# Reading a minibinder's interface with a DUF427 protein, swap by swap

A histidine sits on an exposed strand of our target, a DUF427 domain-containing protein, offering a partner both a backbone to pair with and a ring to lean against. Facing it is a 66-residue minibinder made of one strand and three helices.

Target sequence: MTSTQGHQGHTGQTGHTGHRITVEPGTEHVRVVHDGQVLAESRRPIVLRETGCPVRYYLPPEDVRTDLLTASDTRTHCPFKGDASYWSLPDAADLVWAYPDPKPEVAPIKDRFCFYETETVTG

Starting binder: QITIYFPDYPSKEEFLKDFYKYVRQFMKKGMSEKQAKKHVVRAYLSMSGPAYAFAAELLKEIEAEQ

Here is the predicted structure of the unmutated complex.
Amino acid sequence: MTSTQGHQGHTGQTGHTGHRITVEPGTEHVRVVHDGQVLAESRRPIVLRETGCPVRYYLPPEDVRTDLLTASDTRTHCPFKGDASYWSLPDAADLVWAYPDPKPEVAPIKDRFCFYETETVTG
Amino acid sequence: QITIYFPDYPSKEEFLKDFYKYVRQFMKKGMSEKQAKKHVVRAYLSMSGPAYAFAAELLKEIEAEQ
Repeated sequence: MTSTQGHQGHTGQTGHTGHRITVEPGTEHVRVVHDGQVLAESRRPIVLRETGCPVRYYLPPEDVRTDLLTASDTRTHCPFKGDASYWSLPDAADLVWAYPDPKPEVAPIKDRFCFYETETVTG
Repeated sequence: QITIYFPDYPSKEEFLKDFYKYVRQFMKKGMSEKQAKKHVVRAYLSMSGPAYAFAAELLKEIEAEQ
């Protein structure tokens, strides 16, 4: 019965009691580093929060070094988010994913890259 | 092309059946068993949903293996 009203973001409910996903624009400074290489850096993540899961940051493609990524054959299907495509680094498979056609409940993450490991930059 | 499906798993047993199915598929593509296990568990950890908890617990076991 809790009323939720997204402002700029999108609040999705999956229909399961106690399981919730929200997607909101964030102001966090997110940086992705792999083996000393900065792969992405952004102050405009879409922040995905989900019951029981760590926070995920979906980053605009323009903030990602896509020239360092190699498209993968791996696909996943999430009943809550849709079909993800994956990208790899030369020495690390499938550490990056994106949803080109996400389910409506998480629409703001469309085409944004999410990395398996991320850090927030303080200061 | 390997597609991993993340249904709601009713139990750890059902999760593990799919997990090892996918591990075998990645091993057929050339990964060692340890590499494939880490790969598949990370895929589960990249998604949201009920499988995350099972995968997080499994990752601890994989990292304890030598």

The binder's strand pairs with the target's backbone at that histidine, H77, and at R75. Its second helix lies across the target's Y86, D94, W97 and Y116, while the following loop and third helix reach F80, C53 and P54.

All structures and outcomes here are computed, not measured. Each mutant is built from, and compared with, the working design, meaning the best one so far.

## R42L

Binder R42, in the second helix, rests against target Y116. What does a swap to leucine do to binding?

Prediction: Neutral; binding is about the same, and R42 stays.

Leucine also reaches Y116, which suggests that this contact needs an aliphatic side chain more than a charge.

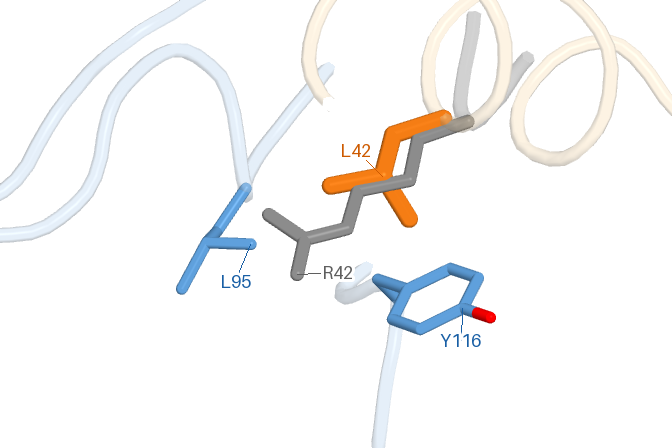
R42L, with the old side chain in gray, the new one in orange, and target L95 and Y116 in blue. In every panel, a dashed line is a polar contact in that particular model; the text counts only contacts that most of the models share.

## M47I

At the end of that helix, M47 only grazes target C78 and K81. Would you expect isoleucine to destabilise the complex?

Prediction: No, stability likely stays the same. M47 remains.

Isoleucine settles against target T76 and C78, but the closer fit brings no evident benefit.

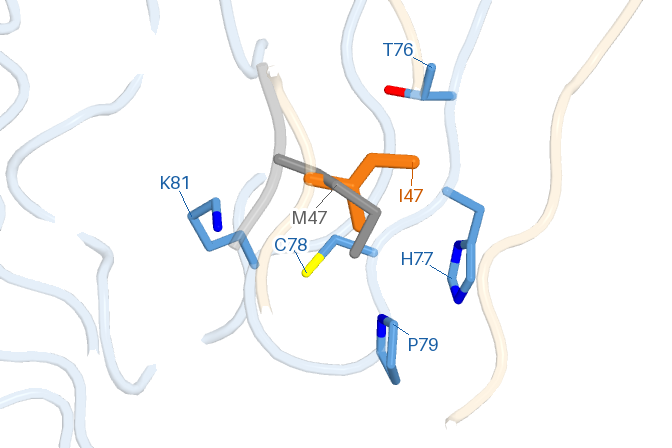
M47I beside target T76, C78 and K81.

## L45V

Binder L45, also in the second helix, touches target Y116 and hydrogen-bonds to R56 through its backbone. Is binding lower or higher with valine?

Prediction: Neither; essentially the same, so L45 stays.

The smaller hydrophobic residue preserves both interactions, which may be why it is tolerated even though binder H39 loses its hold on target D94.

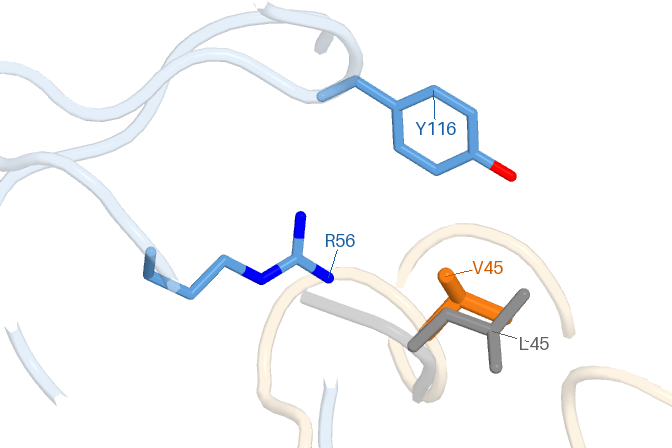
L45V with target R56 and Y116.

## D8P

In the loop after the binder's strand, D8 hydrogen-bonds to target H16. How would a proline mutant fare?

Prediction: Likely on par with the working design, which keeps D8.

Proline gives up that bond and merely brushes target P79 and F80. The salt bridge from binder K29 to target D73 also goes, so neither polar link seems essential.

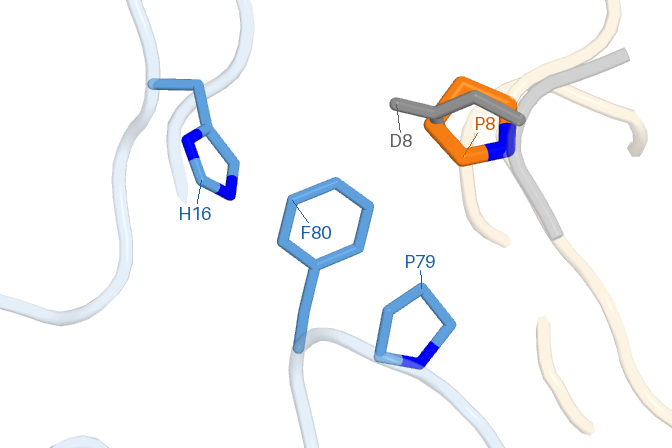
D8P with target H16, P79 and F80.

## T3D

On the binder's strand, T3 leans on target R75. Does aspartate make the binder less effective?

Prediction: No, about equally effective. The swap is set aside.

Aspartate contacts target H77 instead and hydrogen-bonds to it. Binder I2 adds a backbone bond to target D73, and I4 meets T76, yet these additions yield no clear advantage.

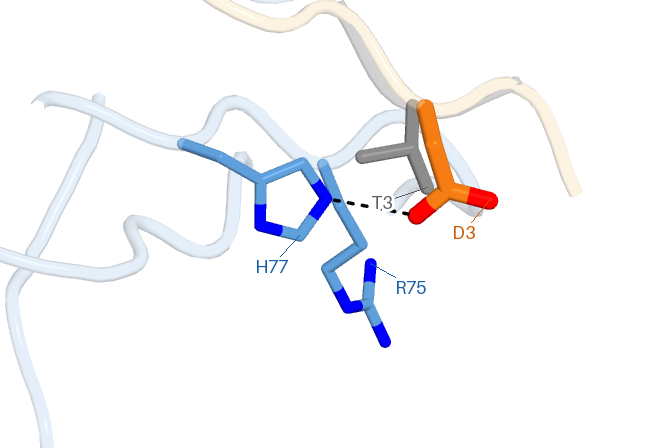
T3D alongside target R75 and H77.

## Y52M

Early in the binder's third helix, Y52 lies against target C53 and P54. How does methionine affect binding?

Prediction: Unfavourably; binding suffers, and Y52 stays.

This mutant cannot be placed reliably on the target, so its contacts are unknown. Aromatic rings often stack well on proline, and a flexible chain may be a poor substitute.

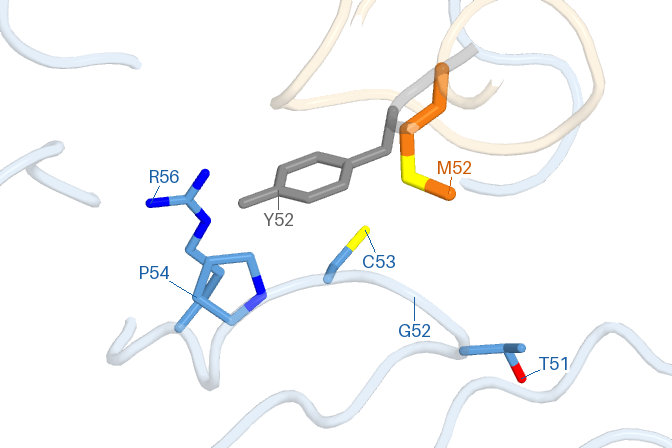
Y52M near target G52, C53 and P54.

## A43I

In the binder's second helix, A43 scarcely reaches target T76 and Y86. Would isoleucine destabilise the complex?

Prediction: No, the complex is likely stabilised. A43I joins the working design.

Isoleucine extends toward target T74 and D94 as well. All its contacts are light, but it plausibly fills space that alanine leaves empty.

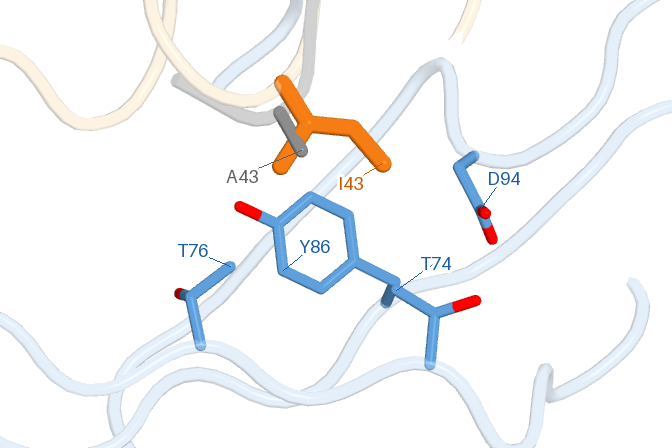
A43I among target T74, T76, Y86 and D94.

## R42W

Binder R42 now hydrogen-bonds to the backbone of target A93 while still touching Y116. Is binding lower or higher with tryptophan?

Prediction: Lower. R42 is retained.

Tryptophan keeps the Y116 contact but loses the A93 bond, and binder M47 loses its backbone bond to target K81. Since leucine is tolerated in the starting design, the ring's bulk may matter more than the missing charge.

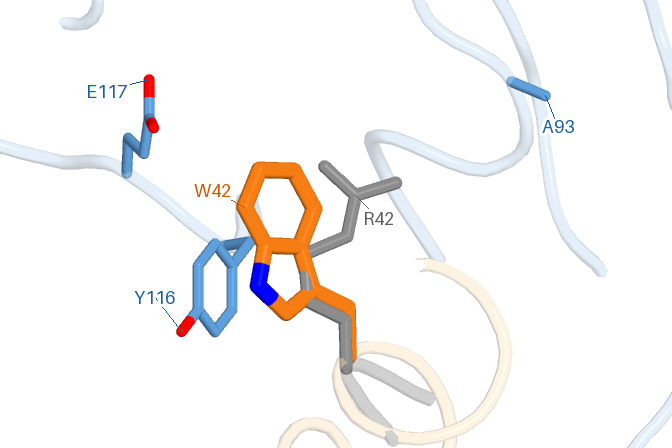
R42W with target A93, Y116 and E117.

## T3Y

Back on the binder's strand, T3 still rests on target R75. How would the binder fare with tyrosine here?

Prediction: Likely level with the working design, so T3 stays.

Tyrosine spans target R75 and H77 and hydrogen-bonds to D83, while binder F6 meets target P79. With aspartate also neutral, this position probably depends little on its side chain.

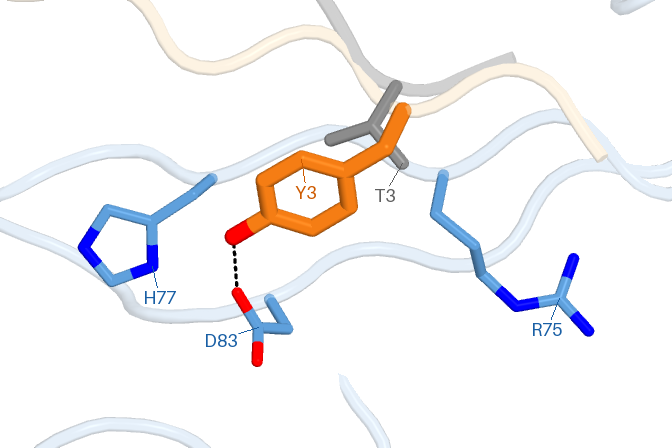
T3Y with target R75, H77 and D83.

## H39K

H39, in the binder's second helix, nestles against target A93 and D94 and hydrogen-bonds to the latter. Does lysine render the binder less effective?

Prediction: Yes, less effective. H39 is kept.

Lysine forms a salt bridge with D94 but lacks the ring's packing, and an exposed charge pair may not repay that loss. Other contacts shift too: binder I43 gains target T74, M47 loses its bond to K81, and S48 trades C53 for a bond to E50.

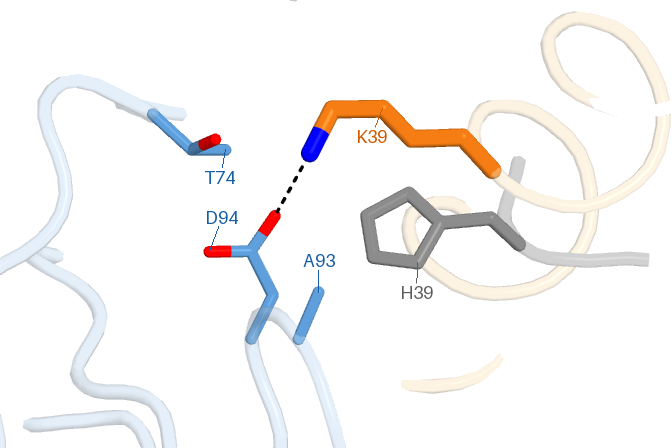
H39K near target T74, A93 and D94.

## L45D

Binder L45's main contact is now its backbone bond to target R56. What is the effect of aspartate?

Prediction: Unfavourable; binding weakens, and the swap is dropped.

Despite its opposite charge, aspartate hardly touches R56, and the backbone bond disappears. Binder S48 leaves target C53 to bond with E50 and K81. Given valine's neutrality, position 45 appears to prefer a hydrophobic residue.

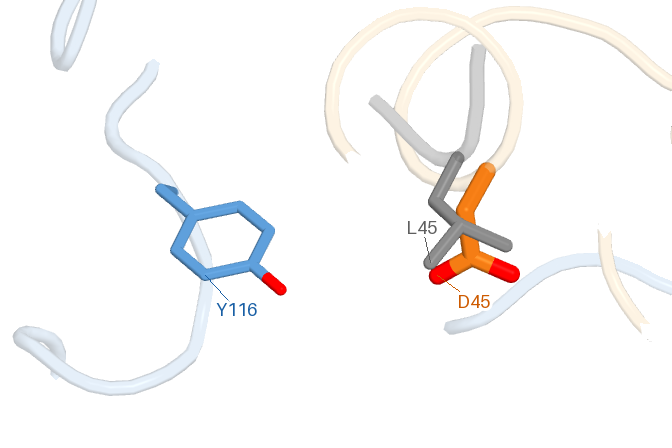
L45D beside target Y116.

## M47L

In the working design, M47 contacts target T76 and Y99, and its backbone bonds to K81. Should leucine destabilise the complex?

Prediction: No, stability is likely unchanged. M47 stays.

Leucine holds only T76. Meanwhile binder F6 gains target P79, and S48 exchanges C53 for bonds to E50 and K81, so gains and losses may cancel.

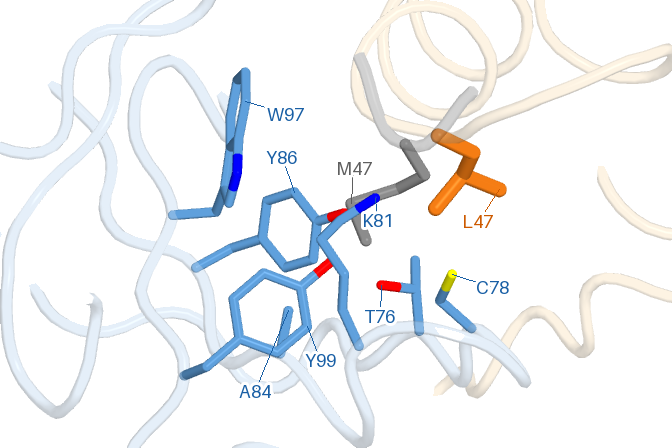
M47L among target T76, K81 and Y99.

## S48Q

In the loop after the binder's second helix, S48 touches target C53. Is binding lower or higher with glutamine?

Prediction: Higher. S48Q is carried forward.

Glutamine keeps C53 and also lies against target R56. Its extra length probably lets it cover a partly polar surface beyond serine's reach.

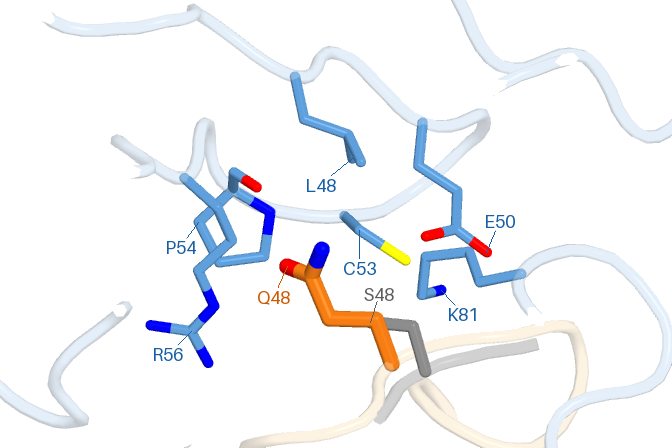
S48Q with target E50, C53, P54 and R56.

## P7K

P7 ends the binder's strand and makes no lasting contact with the target. How would a lysine mutant fare?

Prediction: Likely better than the working design, which takes on P7K.

Lysine has no steady target partner either, but binder Q1 now meets target D73, and Q48 hydrogen-bonds to the backbone of target P54. Direct contacts don't explain the result; removing proline may let the strand settle more comfortably.

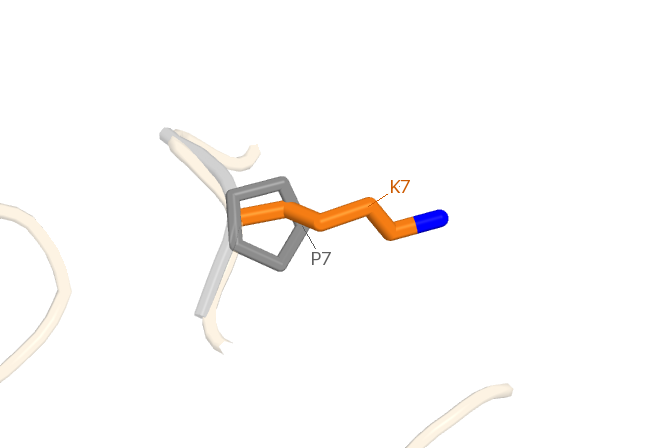
P7K, with no target residue close enough to be drawn.

## F6A

Next door on the strand, binder F6 pairs backbone to backbone with target H77. Does alanine make the binder less effective?

Prediction: No, more effective. F6A is adopted.

The backbone bond survives, binder P50 gains contact with target P79, and M47 loses contact with C78. Removing the large ring perhaps gives the P50 loop room to sit closer.

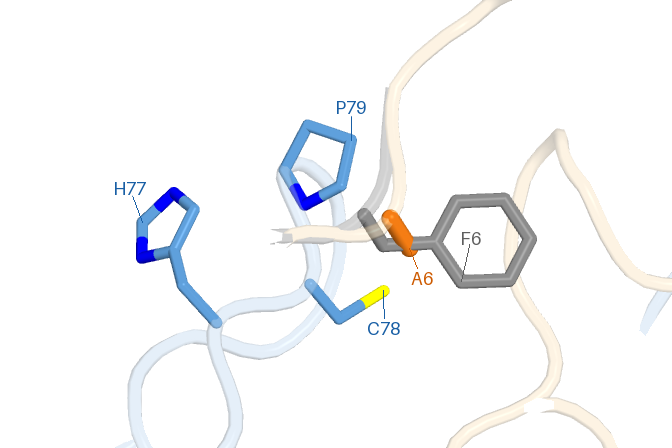
F6A alongside target H77, C78 and P79.

## P50G

In the loop before the binder's third helix, P50 sits against target P79 and F80. What does glycine do to binding?

Prediction: The effect is unfavourable, and P50 stays.

Glycine loses both partners and only skims target H19. Binder S46 bonds to target Y86, and Q48 switches its hydrogen bonding from P54 to E50 and R56. These bonds apparently cannot replace proline's packing and rigidity.

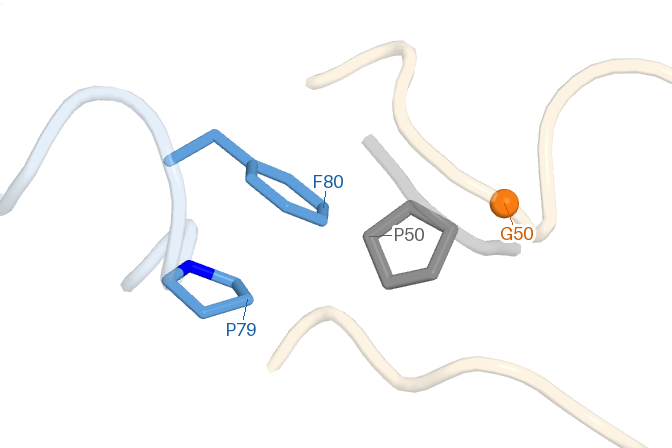
P50G with target P79 and F80.

## F6A, P7K, A43I and S48Q together

The best design in the series carries these four swaps. It is predicted to bind far better than the start, and its interface is modelled with confidence.

Final binder: QITIYAKDYPSKEEFLKDFYKYVRQFMKKGMSEKQAKKHVVRIYLSMQGPAYAFAAELLKEIEAEQ

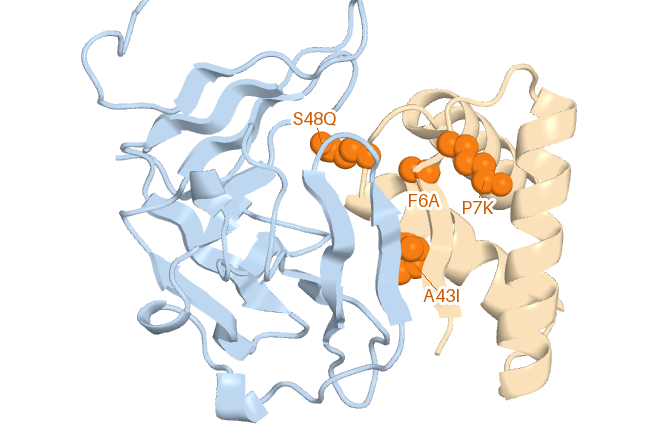
The whole final complex, with the target in pale blue, the binder in pale orange and the side chains that differ from the start as orange spheres.

## What this target wants from a binder

The predictions favour a strand whose positions 2, 4 and 6 pair with the backbone of target D73, R75 and H77. Position 3 accepts quite different side chains, while alanine is preferred to phenylalanine at 6, and lysine to proline at 7.

Along the binder's second helix, they favour histidine at 39 against target A93 and D94, and isoleucine at 43 near Y86. Arginine or leucine suits position 42 beside target Y116, leucine or valine suits 45 with its backbone bonded to R56, and methionine, isoleucine or leucine serves at 47.

Beyond that helix, the preferred binder has glutamine at 48 reaching target C53, P54 and R56, proline at 50 on P79 and F80, and tyrosine at 52 over C53 and P54.

The models argue against lysine at 39, tryptophan's bulk at 42, a negative charge at 45, and trading the rings at 50 and 52 for flexible residues. On this surface, a good fit appears to count for more than extra hydrogen bonds.